An arginine on a helix of the target sat where the heavy and light chains of an antibody Fv met, offering both a charged tip and a long flank to pack against. The target was a bacterial methylated-DNA--[protein]-cysteine S-methyltransferase, a DNA repair protein. However plausible they seem, the structures and binding effects described here were all computed, and none was measured.

The target sequence was: MEIAPTLFQKRVYNFVRTIPKGKTMSYAQVAEAIGRPRAYRAVGNALNRNPYILEVPCHRVIRSDGSIGGFNSGTARKKTLLRAEGAI

The starting antibody was: VH: QVQLVQSGAEVKKPGSSVKVSCKASGYRFSITSISWVRQAPGQGLEYLGIIQIFIDDTNYNEKFKGRVTITADKSTSTAYMELSSLRSEDTAVYYCARVFYSGDEPPGAEDVWGQGTMVTVSS VL: DVVMTQSPLSLPVTLGQPASISCRSSQSVPEKFGLTQLYWFQQRPGQSPRRLIYEVSNRDSGVPDRFSGSGSGTDFTLKISRVEAEDVGVYYCMQAEFFPPTFGQGTKLEIK

Folding the sequences together gives this model.
Amino acid sequence: MEIAPTLFQKRVYNFVRTIPKGKTMSYAQVAEAIGRPRAYRAVGNALNRNPYILEVPCHRVIRSDGSIGGFNSGTARKKTLLRAEGAI
Amino acid sequence: QVQLVQSGAEVKKPGSSVKVSCKASGYRFSITSISWVRQAPGQGLEYLGIIQIFIDDTNYNEKFKGRVTITADKSTSTAYMELSSLRSEDTAVYYCARVFYSGDEPPGAEDVWGQGTMVTVSS
Amino acid sequence: DVVMTQSPLSLPVTLGQPASISCRSSQSVPEKFGLTQLYWFQQRPGQSPRRLIYEVSNRDSGVPDRFSGSGSGTDFTLKISRVEAEDVGVYYCMQAEFFPPTFGQGTKLEIK
Repeated sequence: MEIAPTLFQKRVYNFVRTIPKGKTMSYAQVAEAIGRPRAYRAVGNALNRNPYILEVPCHRVIRSDGSIGGFNSGTARKKTLLRAEGAI
Repeated sequence: QVQLVQSGAEVKKPGSSVKVSCKASGYRFSITSISWVRQAPGQGLEYLGIIQIFIDDTNYNEKFKGRVTITADKSTSTAYMELSSLRSEDTAVYYCARVFYSGDEPPGAEDVWGQGTMVTVSS
Repeated sequence: DVVMTQSPLSLPVTLGQPASISCRSSQSVPEKFGLTQLYWFQQRPGQSPRRLIYEVSNRDSGVPDRFSGSGSGTDFTLKISRVEAEDVGVYYCMQAEFFPPTFGQGTKLEIK
């Protein structure tokens, strides 16, 4: 079943692609930056459903306590990507 | 009310530098980006660069790389653009503009502009 | 840099008549992740630019519905269905998909 992304999801993806290599943001910071400061769970859900893996660098979004959080391709791959970029 | 207020007009000699300030009010400065755009007399708009304030990330138009520096001070909600090695061709009105990515509301790619700062470079 | 070419550069229009401004990019401004980064700005005489249209076709808050945007790929259009005296100024398209964002040369709209 294919479902077109919502406007909220499109905004999340287009914002997250602006996070450069070597930098990260928290889910709450992304939510705040797109004008929806209480929507951090919805940001996480949008990134988990991200059909544009690596093109939209959702691995650069982590939890506010610095822990990695989830990733489509597993936590180990997320850590590998972040280390290769010098973010962790 | 969202507002960007820039510093006043400047007259500079060739070879000097100018630093233009852009003070934000009415919104959360740190979660946005500030871009800088200039307009020479009777000419169109030209992009200088942008700072993504939250992560302190800057990107400069290659045309100005090496001469332009963009910074922000979160404690005063003020962005700055400094242009060095000034030439007469740098005579222009310099604008700051807010760049804001919104979820369900209209997005803010340069949605709010400062009043402009005239910089005149003459010998 | 992506070159944005506007036409016409000068647009005299009779009050109440329609106006149309073309913006052509030197390379496709694609729809990425559901959005196209193409914008229209109005600069009234002596004023700062004001955003009119975001993401091709969406009017900004407070922009009259006589303004509309359309297009895709390399060809974009701003239309004013019935020009009013307050519409005098210079209109710019801008692409923001490719860094640096680039503006068209501007179209000066005048009442004849």

Numbering ran sequentially along each chain, without an antibody scheme, which made our arginine target Arg11. In each round, a script made substitutions in the best design so far, which we will call the parent.

## Round 1: Light position 97

We began with light p.Glu97Met, and predicted affinity decreased sharply. In the parent, this CDR-L3 glutamate formed a salt bridge with target Arg17. Methionine offered similar reach without the charge, and the variant could not be placed reliably on the target. The missing charge pair was the likely cause.

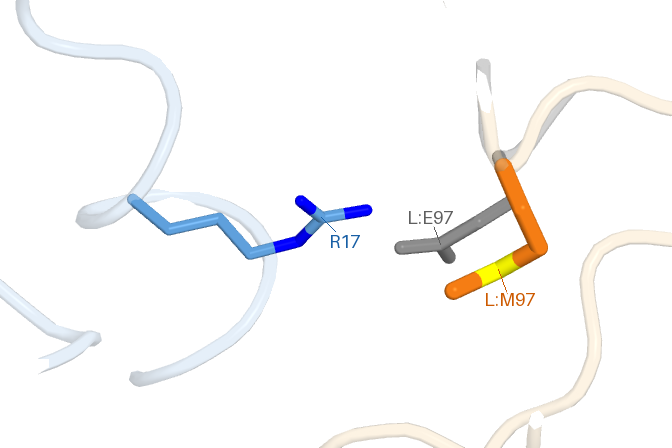
Light p.Glu97Met is shown beside target Arg17, with the old side chain gray, the new one orange and the target residue blue. Throughout, dashed lines are the polar contacts of just the one model drawn; the description keeps to bonds found in a majority of the models.

## Round 2: Light position 35

Light p.Leu35Arg made the antibody far less likely to bind, by the model. The CDR-L1 leucine had rested against target Lys10, Arg11 and Asn14. No convincing complex emerged with arginine, plausibly because it brought a positive charge up to an already positive patch.

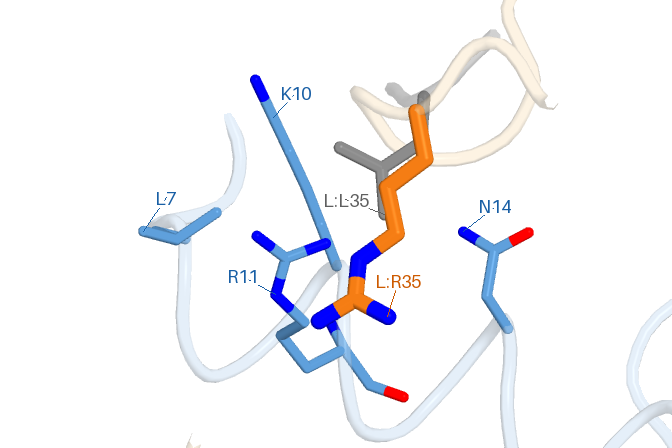
Light p.Leu35Arg is laid onto the parent's pose, near target Leu7, Lys10, Arg11 and Asn14.

## Round 3: Light position 97

Next came light p.Glu97Arg, which was expected to reduce affinity greatly. The acidic partner of target Arg17 became a like charge, and again no dependable binding arrangement appeared. Since neutral methionine had also fared badly, losing the acid may have been enough, even without repulsion. The starting design remained the parent.

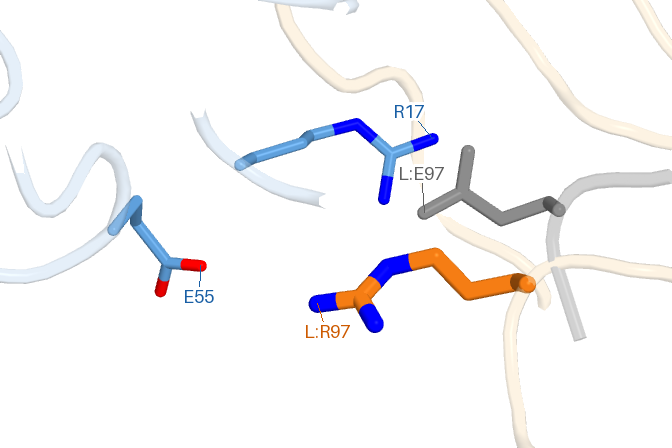
Light p.Glu97Arg is shown with target Arg17 and Glu55.

## Round 4: Heavy position 55

With heavy p.Ile55Phe, predicted affinity increased. The CDR-H2 isoleucine had touched target Pro20 and Met25 and made a backbone hydrogen bond to Lys23. Phenylalanine gave up that bond but spread across target Ile19, Pro20, Lys23, Thr24 and Met25. The broad ring apparently covered this loop well enough to offset both the bond and a lost contact between light Phe33 and target Tyr13. This variant became the parent.

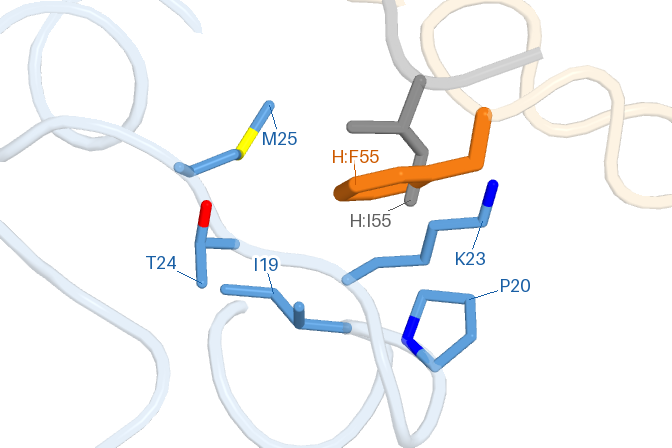
Heavy p.Ile55Phe is shown with target Ile19, Pro20, Lys23, Thr24 and Met25.

## Round 5: Heavy positions 28, 106 and 107

The combination heavy p.Arg28Tyr/p.Pro106Gly/p.Pro107Gly was expected to enhance affinity. In CDR-H1, tyrosine still lay against target Glu32, though without arginine's salt bridge. Neither CDR-H3 proline held a steady contact in this parent, and the glycines only grazed target Arg11, but nearby heavy Gly103 gained a backbone hydrogen bond to that arginine. A more flexible loop may have settled better, although no single substitution could be credited. All three were carried forward.

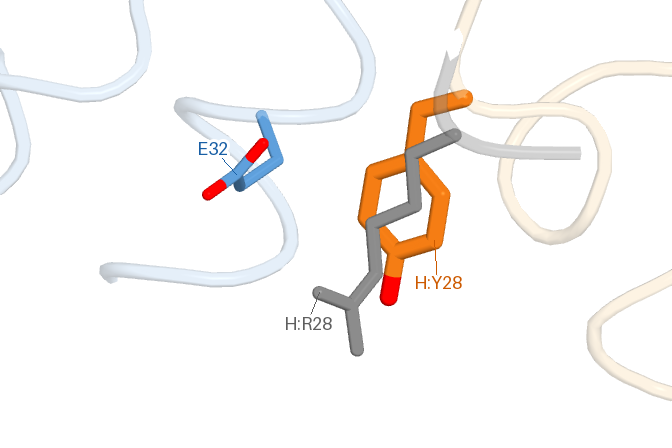
Heavy p.Arg28Tyr is shown beside target Glu32.

## Round 6: Heavy positions 28 and 101, light position 34

Heavy p.Tyr28Phe/p.Tyr101His, together with light p.Gly34Ser, left the design less likely to bind, by the model. Heavy Phe28 only brushed target Glu32, and heavy His101 kept the tyrosine's contact with target Phe15 but lost Asn14. Light Ser34 leaned on target Lys10 more than glycine had, while light Lys32 and Phe33 lost their backbone hydrogen bonds to target Asn14. Thinner packing may have mattered, but the effects could not be separated. The parent stayed.

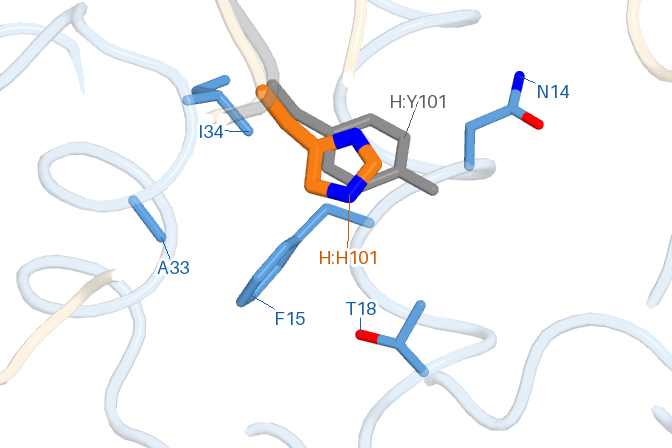
Heavy p.Tyr101His is shown with target Asn14, Phe15, Thr18, Ala33 and Ile34.

## Round 7: Heavy positions 55, 57 and 104

With heavy p.Phe55Gln/p.Asp57Leu/p.Asp104Ile, predicted affinity decreased steeply. In the parent, heavy Phe55 covered the target loop around Pro20, heavy Asp57 touched that proline, and heavy Asp104 paired with target Arg36. The variant lacked a ring and two negative charges, and it yielded no trustworthy structure to show which loss mattered.

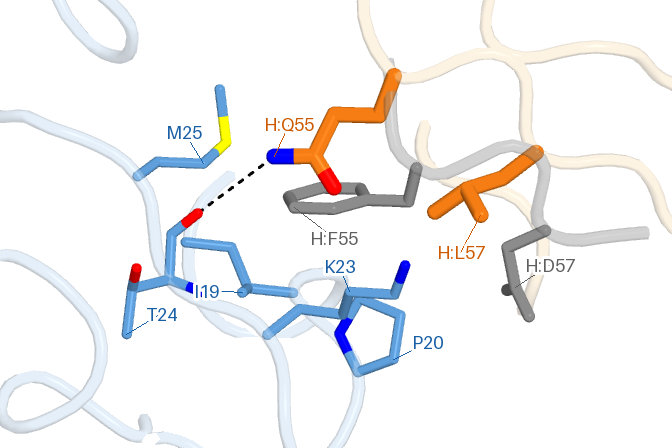
Heavy p.Phe55Gln/p.Asp57Leu is shown with target Ile19, Pro20, Lys23, Thr24 and Met25.

## Round 8: Heavy position 55

On its own, heavy p.Phe55Asp was expected to reduce affinity severely. The ring had lain over target Ile19, Pro20, Lys23 and Met25, whereas the aspartate variant found no reliable fit. Despite the lysine, this patch seemed to favor a nonpolar partner, which would also fit the results with isoleucine and glutamine. Phenylalanine stayed.

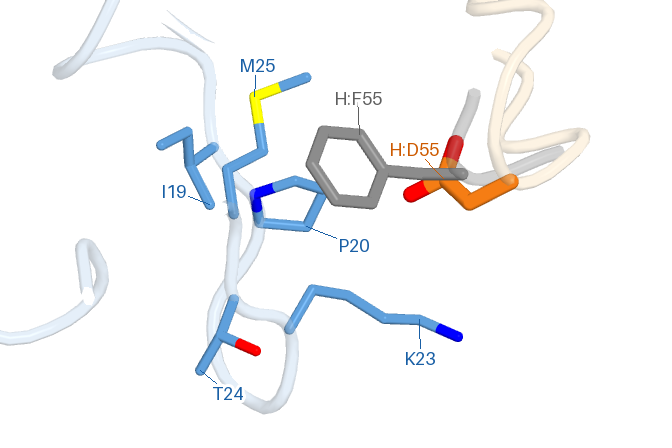
Heavy p.Phe55Asp is laid onto the parent's pose, near target Ile19, Pro20, Lys23, Thr24 and Met25.

## Round 9: Heavy position 104

Heavy p.Asp104Val left predicted affinity about unchanged. The salt bridge to target Arg36 gave way to a glancing contact. That bridge apparently added little overall, as can happen when water competes for both charges. The parent kept its aspartate.

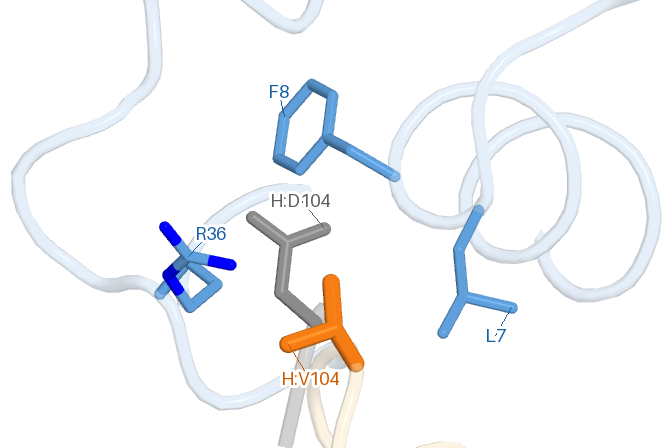
Heavy p.Asp104Val is shown with target Leu7, Phe8 and Arg36.

## Round 10: Light position 55

In CDR-L2, light p.Glu55Tyr made binding less likely, by the model. The glutamate had formed a salt bridge with target Arg11, which the tyrosine scarcely reached. Aromatic rings can stack on arginine, but this one seemed a poor replacement for the charge and was not kept.

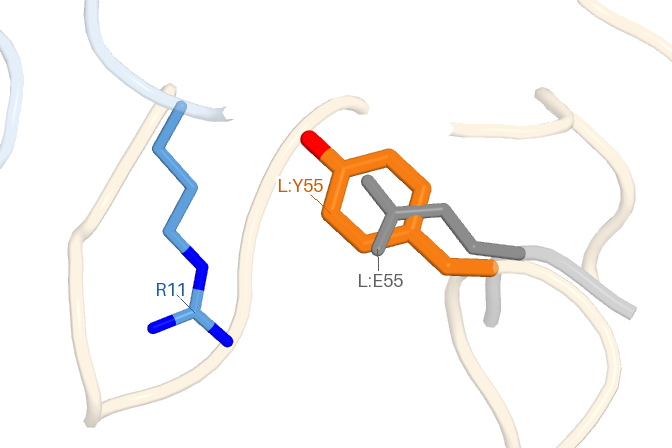
Light p.Glu55Tyr is shown beside target Arg11.

## Round 11: Heavy position 103

Heavy p.Gly103Ala was expected to enhance affinity. The glycine had made a backbone hydrogen bond to target Arg11 and a backbone-to-backbone bond with target Ile34. Alanine preserved both and added packing against target Phe8, Arg11 and Ile34, suggesting that its methyl group filled a small gap. Heavy Phe100 also gained contact with target Ile34, while light Lys32 and Phe33 lost their backbone bonds to target Asn14. This variant became the parent.

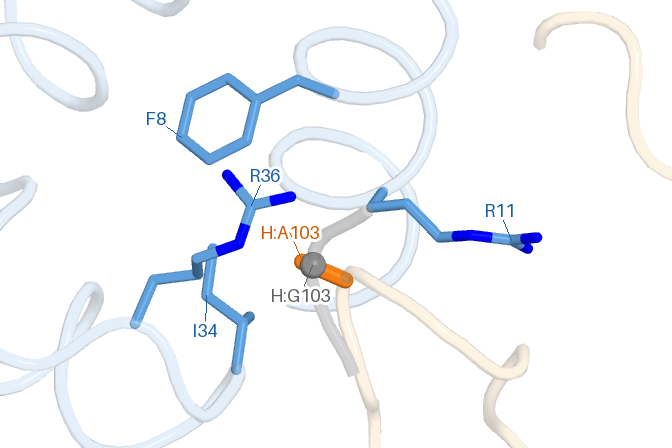
Heavy p.Gly103Ala is shown with target Phe8, Arg11, Ile34 and Arg36.

## Round 12: Light position 55

After light p.Glu55Ala, predicted affinity decreased greatly. Alanine made no lasting contact where glutamate had paired with target Arg11. Heavy Ala103 also stopped packing against that arginine, and light Lys32 lost its salt bridge to the target's own Glu55. New packing of heavy Asp104 on target Arg36 and a restored bond from light Phe33 to target Asn14 did not compensate. Perhaps the light-chain glutamate had helped hold the arginine in place.

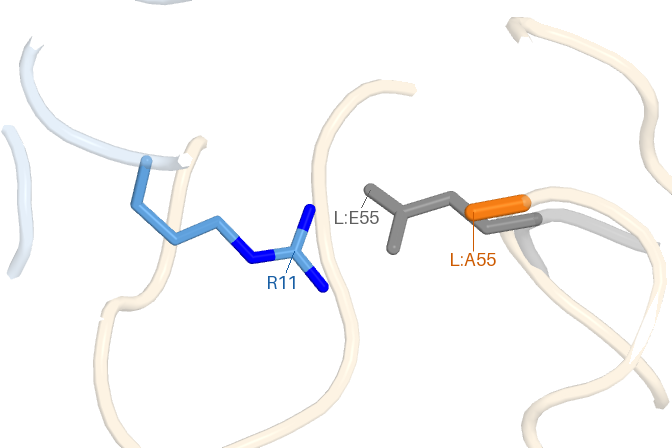
Light p.Glu55Ala is shown beside target Arg11.

## Round 13: Heavy position 103

With heavy p.Ala103Tyr, the antibody was about as likely to bind as its parent, by the model. Tyrosine kept both backbone bonds and the packing on target Phe8 and Arg11, and it reached target Leu7 and Arg36. However, packing on target Ile34 disappeared, as did the bridge from heavy Asp104 to target Arg36. Gains and losses seemed to cancel, and alanine stayed.

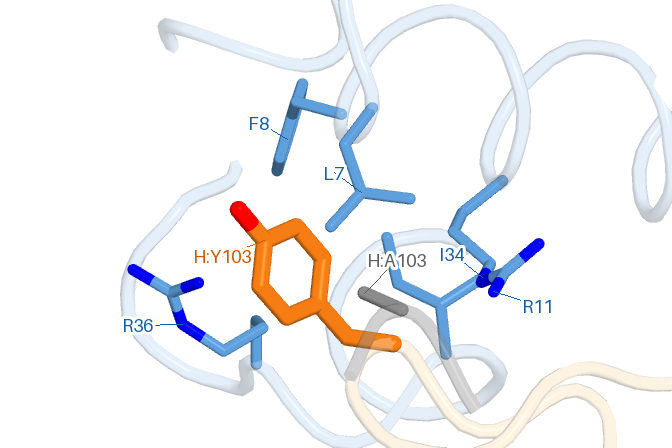
Heavy p.Ala103Tyr is shown with target Leu7, Phe8, Arg11, Ile34 and Arg36.

## Round 14: Heavy position 56

Heavy p.Asp56Gly was expected to leave affinity much as it was. Neither residue engaged the target steadily, which probably explained the indifference. Neighboring heavy Phe55 picked up contact with target Thr24, but the substitution was not carried forward.

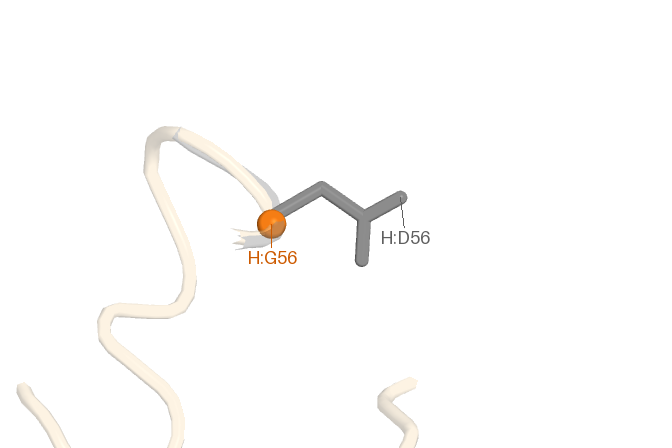
Heavy p.Asp56Gly is shown with no target residue close enough to draw.

## Round 15: Light position 55

For light p.Glu55Asp, predicted affinity decreased. Aspartate kept the negative charge but was one methylene shorter, and the bridge to target Arg11 vanished with nothing steady in its place. Taken with tyrosine and alanine, this suggested that the position needed both charge and reach.

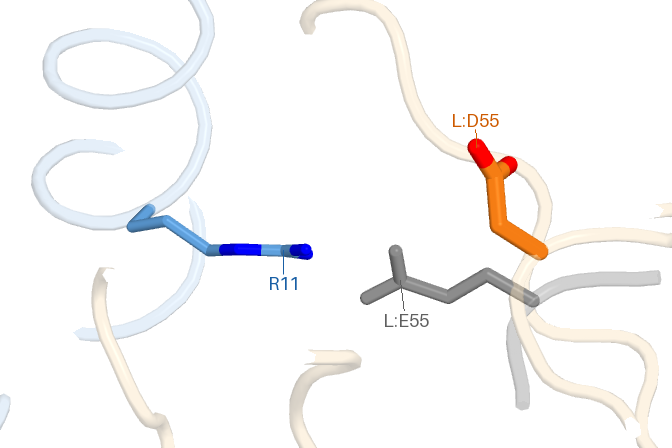
Light p.Glu55Asp is shown beside target Arg11.

## Round 16: Heavy positions 100, 102 and 107

Heavy p.Phe100Leu/p.Ser102Val/p.Gly107Ala made the design far less likely to bind, by the model. Heavy Phe100 had covered target Ile34 and Gly35, whereas leucine merely skimmed Ala33. Heavy Val102 made a backbone bond to target Arg11, which serine had only brushed, and position 107 remained marginal. Light Phe33 regained its bond to target Asn14 but lost Tyr13, and heavy Ala103 lost its packing on target Phe8 and Arg11. CDR-H3 may have shifted, though no one substitution could be blamed.

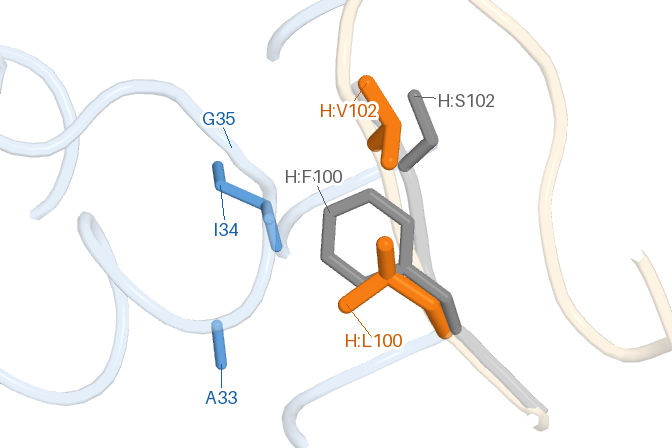
Heavy p.Phe100Leu/p.Ser102Val is shown with target Ala33, Ile34 and Gly35.

## Round 17: Heavy position 101

With heavy p.Tyr101Phe, predicted affinity held roughly steady. Both rings rested on target Asn14, Phe15 and Thr18, so the hydroxyl appeared dispensable. The parent was retained.

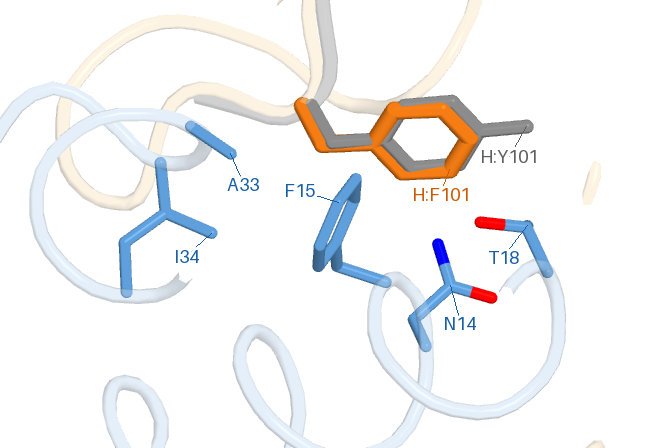
Heavy p.Tyr101Phe is shown with target Asn14, Phe15, Thr18, Ala33 and Ile34.

## The resulting design and its interface

The best design overall came from round 11 and carried heavy p.Arg28Tyr/p.Ile55Phe/p.Gly103Ala/p.Pro106Gly/p.Pro107Gly, with the light chain unchanged. Its predicted affinity was far above that of the start, and its interface was modelled with confidence.

Its sequence was: VH: QVQLVQSGAEVKKPGSSVKVSCKASGYYFSITSISWVRQAPGQGLEYLGIIQIFFDDTNYNEKFKGRVTITADKSTSTAYMELSSLRSEDTAVYYCARVFYSADEGGGAEDVWGQGTMVTVSS VL: DVVMTQSPLSLPVTLGQPASISCRSSQSVPEKFGLTQLYWFQQRPGQSPRRLIYEVSNRDSGVPDRFSGSGSGTDFTLKISRVEAEDVGVYYCMQAEFFPPTFGQGTKLEIK

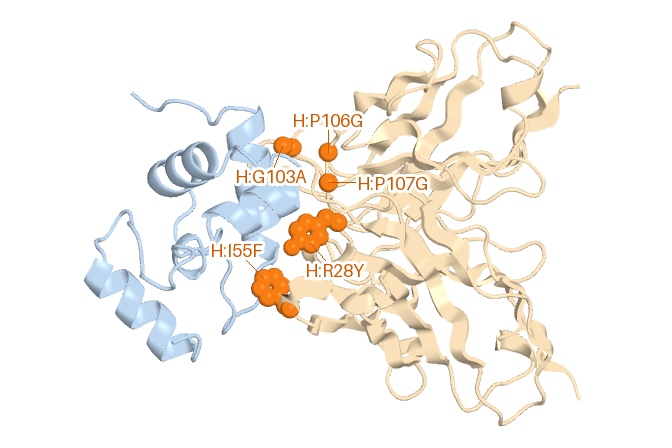
The whole final complex is shown with the target pale blue, the antibody pale orange and the side chains that differ from the start as orange spheres.

So what did this target want from a binder? On the light chain, the predictions favored glutamates at 55 and 97, paired with target Arg11 and Arg17, and leucine at 35 against target Lys10 and Asn14. Light Phe33 also packed broadly, though it was never varied.

On the heavy chain, they favored an aromatic ring at 55 over the target's Pro20 loop, and a side chain at 103 that added packing while preserving the backbone bonds, for which alanine sufficed. Either tyrosine or phenylalanine served at 101. Support for heavy Tyr28, Phe100 and the glycines at 106 and 107 came only from combined substitutions, while heavy 56 and 104 each tolerated losing an acid.

The predictions argued against removing either light-chain acid, shortening the one that reached target Arg11, adding a positive charge at light 35, or putting an acid on the largely nonpolar patch beneath heavy 55.